The nanobody in this tutorial covers a two-part surface on an acyl carrier protein from Betaproteobacteria. One part is a helix that mixes hydrophobic and acidic side chains, and the other is a loop running into a short strand.

Target sequence: MSSLPVIQKMLVEEFGLTPEQVQPDSQLDELGVDSLATVEFMFMLEDRFKLKMSGEPVPIKTVGDIAKEVDAAMEKQGISLTDN

Starting nanobody: QVQLVETGGGLVQPGGSLRLSCTASGFTFSNYLMRWVRQAPGKGLEWLSGISDNGDSTTYADSVKGRFTISRDNAKNTLYLQMNSLQPDDTAVYFCAALIFEKEDGYIMFTGPQYWGQGTQVTVSS

Predicted complex (target, then binder):
Amino acid sequence: MSSLPVIQKMLVEEFGLTPEQVQPDSQLDELGVDSLATVEFMFMLEDRFKLKMSGEPVPIKTVGDIAKEVDAAMEKQGISLTDN
Amino acid sequence: QVQLVETGGGLVQPGGSLRLSCTASGFTFSNYLMRWVRQAPGKGLEWLSGISDNGDSTTYADSVKGRFTISRDNAKNTLYLQMNSLQPDDTAVYFCAALIFEKEDGYIMFTGPQYWGQGTQVTVSS
């Protein structure tokens, strides 16, 4: 799992959260990142990682759920992170 | 024919204000979440703000929180972005976009296409 640290940093920067708030088990809606903000964040990730996120259902409740979907998409598309 | 048309861009001095409009046609505007995105010279797309289909929920990127305000008037099929305290690094082409999705039992699905406007230039310079 390699995208989580990047995703955590982006959540801190884009939503004004703290690193302590963005743990893998943290629920997005409890952080004020509701469905609207989650969708917007996923589009930011597509641009950041050059991914195509399909219209298939994704199980998004926690910070870790986002990382799981990004890691899966990167693996399927042959994209890797070189910087942790 | 789906169309999103941004207006209200222009040249403004640092510290100034602009109000952007995005007028929609060809789809049921009130069913769509709306968003503002910008692209500065030499940068990728930067998401700025989003607003729910009925306008009750809004969200902002930290870089614009407190300075920008998103709103919509569904009777006029129009999305707005009020931009205050503008600085040179806000210089960009500003786009509106529309999308629709469902959230059900922890899942998010995009249930229709995303539509984009052609953009309006905002330049902040003294």

The covered part of the target helix spans S35 to E46, and the loop and strand span M53 to K61. Both chains are numbered sequentially, without an antibody numbering scheme. All structures and binding effects here are model predictions, not experimental results. Each design is made from the running best, initially the starting nanobody, and compared with it.

## Design 1: L33Q/F110P

Q: The starting nanobody has no reliable pose on the target, so its contacts are unknown. What does L33Q/F110P, in CDR1 and CDR3, do?

A: It scores below the start and is dropped. The pose remains uncertain, so no contacts explain the result.

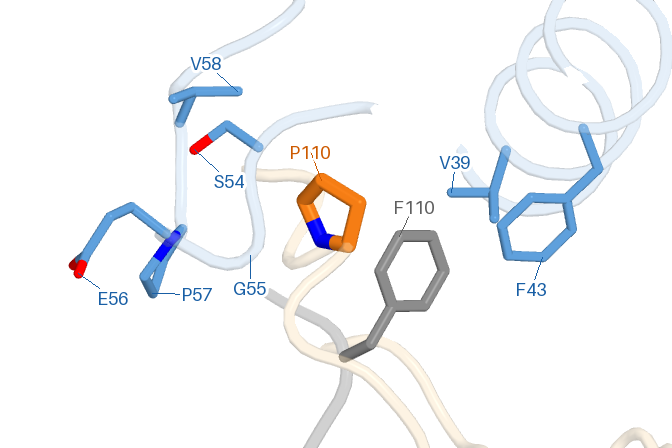
F110P is shown near target V39, F43 and V58, with the old side chain gray, the new one orange and target residues blue. Dashes in these pictures mark polar contacts in a single prediction; the text counts only contacts that most of the models share.

## Design 2: M34K/Q114I

Q: M34K/Q114I puts a charge in CDR1 and a branched hydrocarbon in CDR3, again at positions with no assignable contacts. How does it fare?

A: The pair underperforms in silico, and the start is retained. With the nanobody still not reliably placed, the cause is unclear.

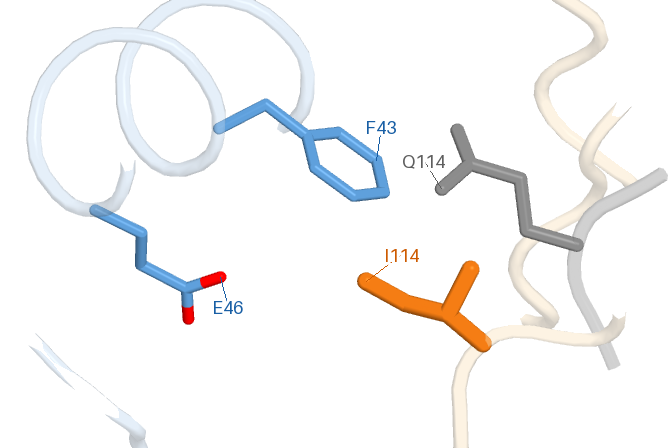
Q114I is shown with target F43 and E46.

## Design 3: F101M

Q: F101M trades a CDR3 aromatic ring, whose partners are unknown, for a flexible hydrophobic chain. Does it matter?

A: Predicted binding is essentially unchanged, and the pose stays unresolved. The substitution is not carried forward.

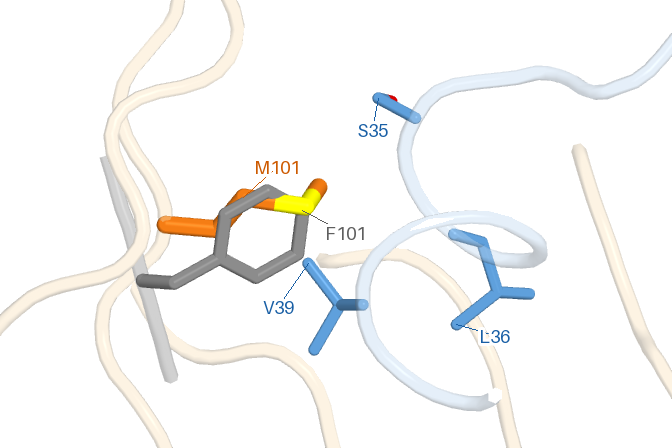
F101M is shown with target S35, L36 and V39.

## Design 4: E102Y/P113Q

Q: E102Y/P113Q replaces an acid and a proline in CDR3, neither with known contacts. What follows?

A: The design scores far above the start and becomes the running best. A defined pose appears, with binder Y102 against target P57 and binder Q113 against target G55. Aromatic rings stack well on proline, losing a negative charge may suit this acidic target, and removing the binder's proline may let the loop settle. Neither substitution can be credited alone.

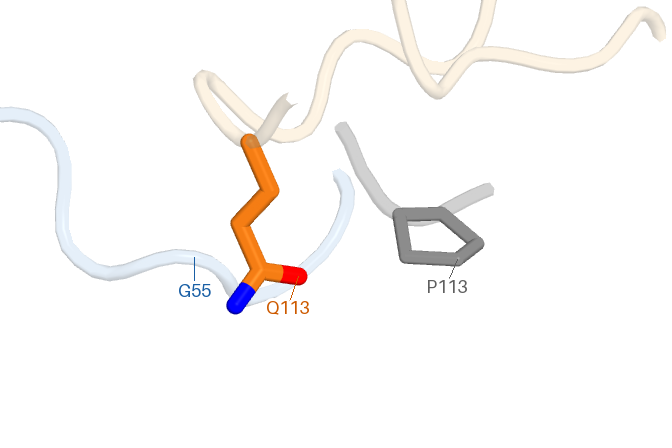
P113Q is shown beside target G55, with the earlier binder laid onto the new pose.

## Design 5: G50R/Y107S

Q: Binder G50, in CDR2, grazes target L36 and E40, while binder Y107, in CDR3, lies across target P59, I60 and K61. What does G50R/Y107S do?

A: It is predicted to diminish binding greatly and is discarded. The pose becomes uncertain again. Serine probably cannot cover the strand as tyrosine does, and arginine may crowd a space that glycine leaves open.

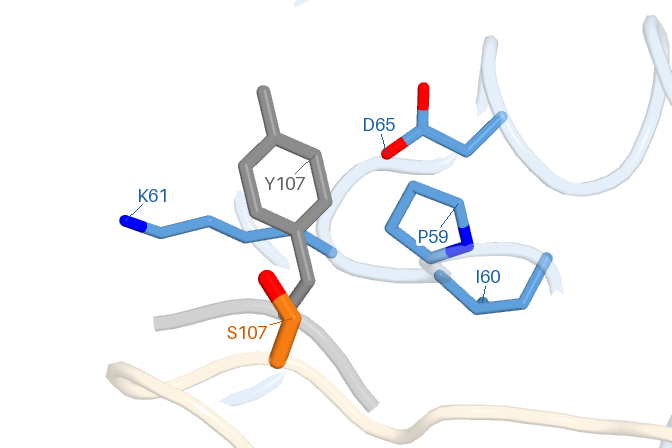
Y107S is shown with target P59, I60, K61 and D65.

## Design 6: G112R

Q: Binder G112, in CDR3, makes only glancing contact with target F43 and E46. How does G112R compare?

A: It falls far below the running best in silico and is set aside. The arginine forms a salt bridge with target E46 and contacts F43, M53 and S54. However, binder Y102 loses target P57, and binder F110 loses target F43. The added bulk likely displaces CDR3, costing more than the charge pair returns.

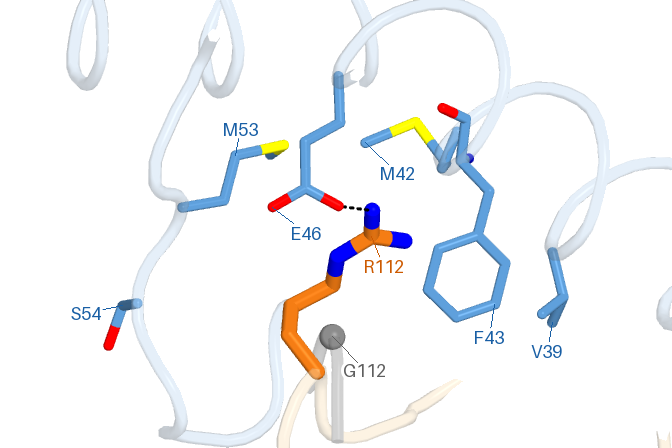
G112R is shown with target F43, E46, M53 and S54.

## Design 7: L99I

Q: Binder L99, in CDR3, rests on target V39 and F43. What comes of L99I, which only moves a side-chain branch?

A: This substitution is predicted to boost binding and joins the running best. Isoleucine touches the same two residues, so the contacts do not explain the gain. Branching nearer the backbone may improve the fit or steady the base of the loop.

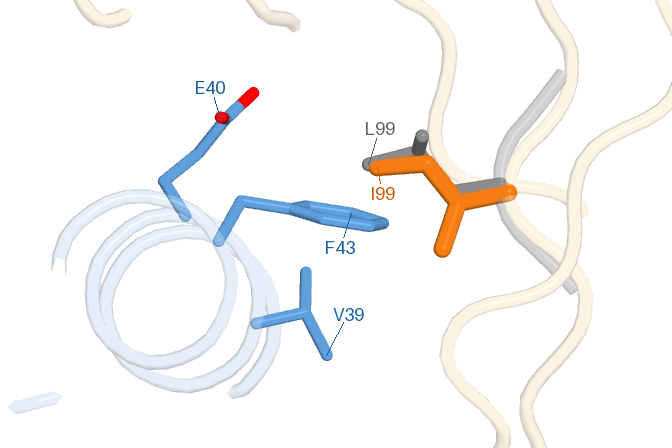
L99I is shown with target V39, E40 and F43.

## Design 8: I51V/F110L

Q: Binder I51, in CDR2, brushes target L36. Binder F110 nestles among target V39, M42, F43 and V58, with a backbone hydrogen bond to V58. Is anything changed by I51V/F110L?

A: The design scores below the running best and is dropped. Binder V51 still brushes the helix, and L110 keeps the backbone bond but no longer packs against target F43 or V58. Binder M109 and T111 gain packing on target V58 and G55, respectively, while binder F101 loses target V39. Leucine may underfill this hydrophobic patch, though I51V could contribute.

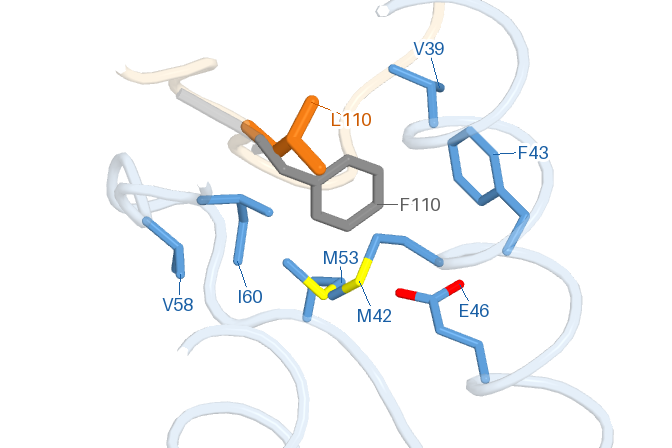
F110L is shown with target V39, M42, F43 and V58.

## Design 9: G50R/F110Y

Q: Binder G50 scarcely reaches target L36 and E40, and binder F110 sits between helix and strand. What happens with G50R/F110Y?

A: It underperforms badly in silico and is not kept. Binder Y110 retains the backbone bond, reaches target M53 and hydrogen bonds to E46, but leaves F43. Binder R50 presses against target E40, which loses its salt bridge to binder R35 and its hydrogen bond and packing with framework W47. Arginine plausibly disrupts an acid that is already well paired, although the tyrosine may share the cost.

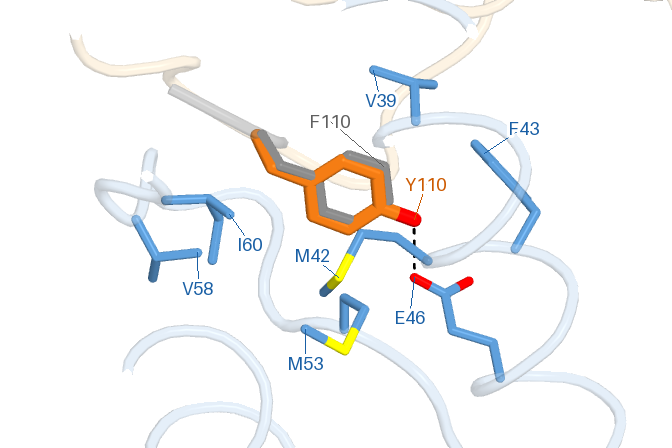
F110Y is shown with target M42, F43, E46, M53 and V58.

## Design 10: L33A/Y102E

Q: Binder L33 leans on target L36 and V39, and binder Y102 on target P57. Where does L33A/Y102E land?

A: It scores below the running best, which stays. Binder A33 only skims target L36, and E102 finds no steady partner. Binder T59 also loses target L36, while binder T111 gains packing on target G55. Replacing a ring with an acid beside an acidic target is a plausible cause, but this pair does not isolate it.

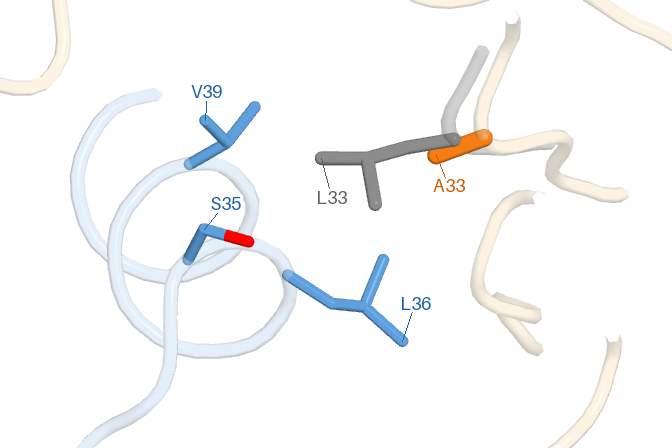
L33A is shown with target S35, L36 and V39.

## Design 11: M109V/F110S

Q: Binder M109 lies on target P57 and P59, and its neighbor F110 fills the hydrophobic patch while bonding to the backbone of target V58. What does M109V/F110S do?

A: Predicted binding diminishes sharply, and the pair is discarded. Binder V109 touches target P57 and V58, while S110 trades all the ring position's former contacts for a hydrogen bond to the backbone of target G55. Binder K103 and T111 lose hydrogen bonds to target S35 and G55, respectively, and binder Y107 loses target I60. Emptying the patch probably unsettles much of CDR3.

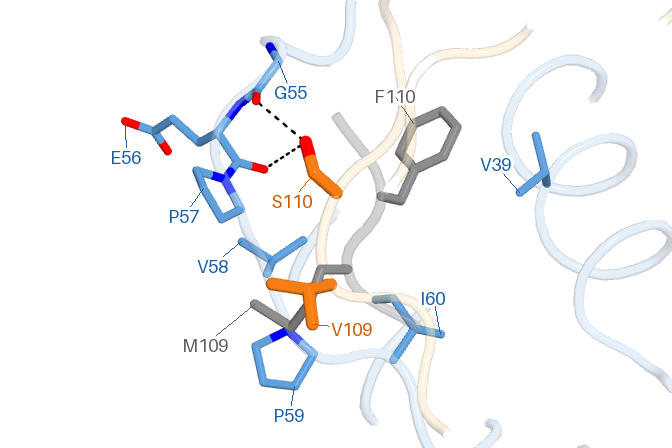
M109V/F110S is shown with target V39 and G55 through I60.

## Design 12: L33D/Y102L

Q: With binder L33 on target L36 and V39, and binder Y102 on target P57, how does L33D/Y102L fare?

A: It scores far below the running best and is dropped. Binder D33 keeps only target L36, and binder L102 makes no lasting contact. Aspartate is likely unwelcome against a hydrophobic residue near target D34 and E40. Leucine, like glutamate, fails to hold target P57, suggesting that this contact depends on the ring's shape.

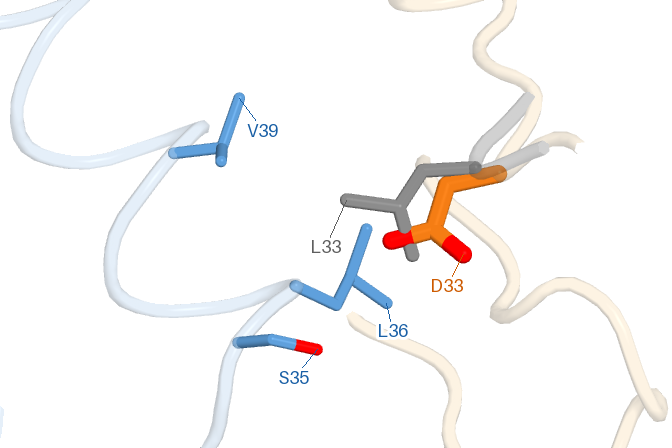
L33D is shown with target S35, L36 and V39.

## Design 13: F101I/T111Y

Q: Binder F101 covers target S35 and V39. Binder T111 touches target P57 and shares a backbone hydrogen bond with G55. What is the effect of F101I/T111Y?

A: The design underperforms by a wide margin in silico and is set aside. Binder I101 hardly reaches target V39, and Y111 keeps target P57 but loses the backbone bond. Binder Y102, K103 and Q113 lose target P57, S35 and G55, respectively. A bulky ring may pry CDR3 from the target loop while the smaller isoleucine loosens its hold on the helix.

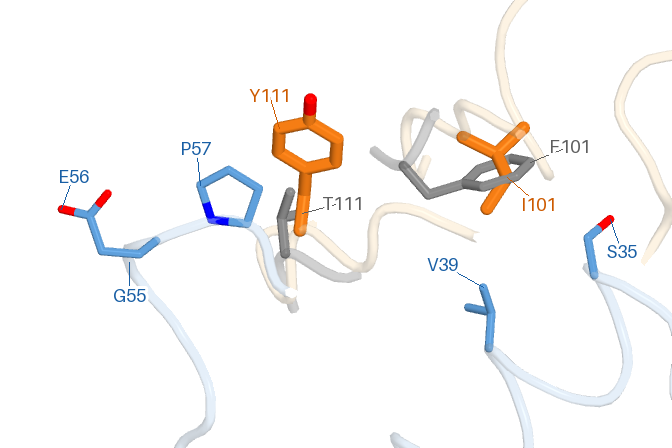
F101I/T111Y is shown with target S35, V39, G55 and P57.

## Design 14: L33A/T59A

Q: Binder L33 contacts target L36 and V39, and binder T59, in CDR2, also meets target L36. What happens when L33A/T59A shortens both?

A: It outperforms the running best in silico and takes its place. Both alanines merely graze target L36, binder M109 gains target V58, and binder K103 loses its hydrogen bond to target S35. These contacts do not readily explain the gain, though extra room around the helix may let CDR3 seat better. Since design 10 shares L33A, Y102E looks the likelier liability there.

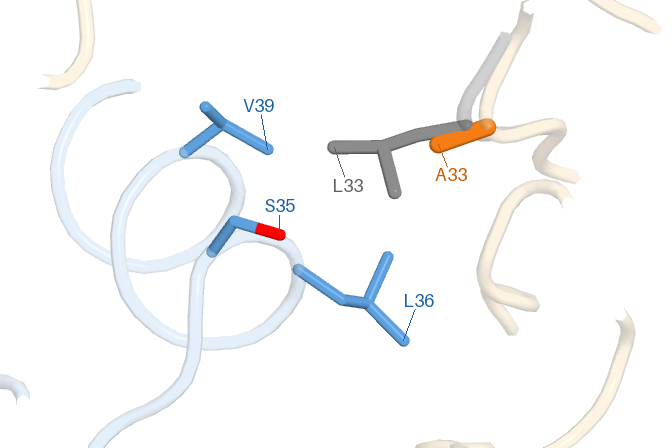
L33A is shown beside target S35, L36 and V39.

## Design 15: Y107L

Q: Binder Y107 spans target P59, I60 and K61. How does Y107L compare?

A: Leucine is predicted to diminish binding greatly, so tyrosine stays. The new side chain reaches only target K61. This single substitution isolates the position, and the broad ring seems to supply coverage that a shorter hydrophobic chain cannot, consistent with the serine in design 5.

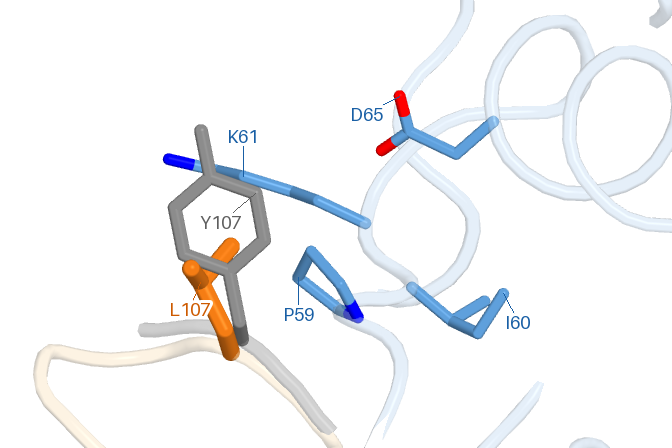
Y107L is shown with target P59, I60, K61 and D65.

## Design 16: G106L/I108N

Q: In CDR3, binder G106 lightly touches target K61. Binder I108 rests on target S35 and T38 and pairs its backbone with I60. What does G106L/I108N bring?

A: It scores far below the running best and is not kept. No dependable pose remains, so any explanation is tentative. The loop may need glycine's flexibility to turn, and asparagine may replace isoleucine's packing poorly.

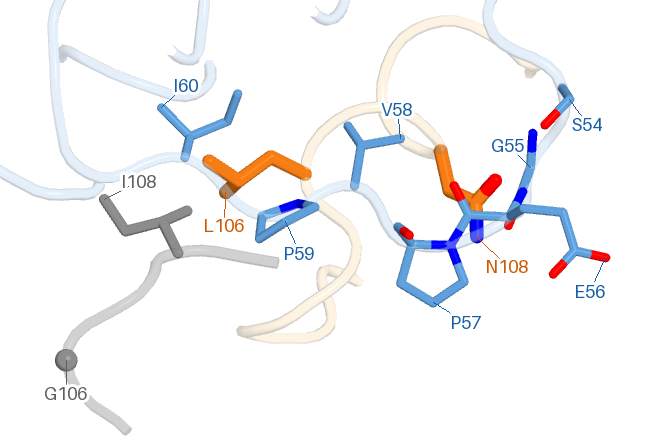
G106L/I108N is shown near target S54 through I60, with the variant laid onto the earlier design's pose.

## Design 17: S57Y/T111W

Q: Binder S57, in CDR2, hydrogen bonds to target D34, and binder T111 engages target G55 and P57. What results from S57Y/T111W?

A: The pair underperforms severely in silico and is dropped. The nanobody can no longer be placed reliably. Large rings may not fit where small polar residues approach the target closely, which would agree with design 13, but the two effects cannot be separated.

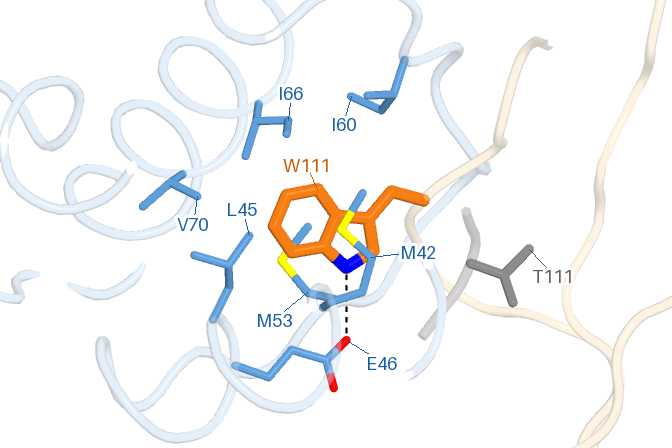
T111W is shown with target M42, L45, E46, M53 and I60.

## What this target wants

The overall best is design 14, which carries L33A/T59A/L99I/E102Y/P113Q, scores far above the start and has a confidently predicted interface.

Final nanobody: QVQLVETGGGLVQPGGSLRLSCTASGFTFSNYAMRWVRQAPGKGLEWLSGISDNGDSTAYADSVKGRFTISRDNAKNTLYLQMNSLQPDDTAVYFCAAIIFYKEDGYIMFTGQQYWGQGTQVTVSS

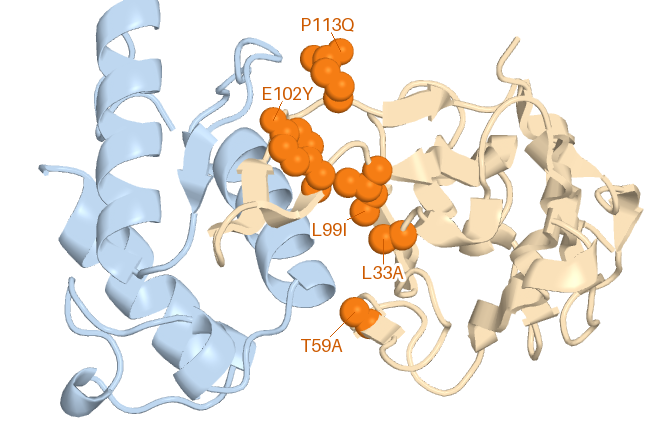
The whole final complex is shown with the target pale blue, the binder pale orange and side chains that differ from the start as orange spheres.

The predictions favor a CDR3 that follows the target's strand and loop, with the backbones of binder I108, F110 and T111 bonded to target I60, V58 and G55, respectively. They favor aromatic side chains alongside: binder F110 between helix and strand, Y107 across target P59 to K61, and Y102 on target P57. Binder M109 adds hydrophobic cover on the strand, and Q113 meets target G55.

On the helix, binder I99 and F101 cover target V39, while binder I99 and Q114 contact target F43. The acids take polar partners, with binder R35 and W47 at target E40 and binder S57 at target D34. Alanines at binder positions 33 and 59 are favored as a pair.

The predictions disfavor arginine at binder position 112 and leucine at 107. Judging from paired substitutions, they also disfavor shrinking binder F110, placing acids at 33 or 102, and adding bulk at 50, 57, 106 or 111. On this surface, preserving the modelled backbone pairing and aromatic packing appears to matter more than adding a new polar contact.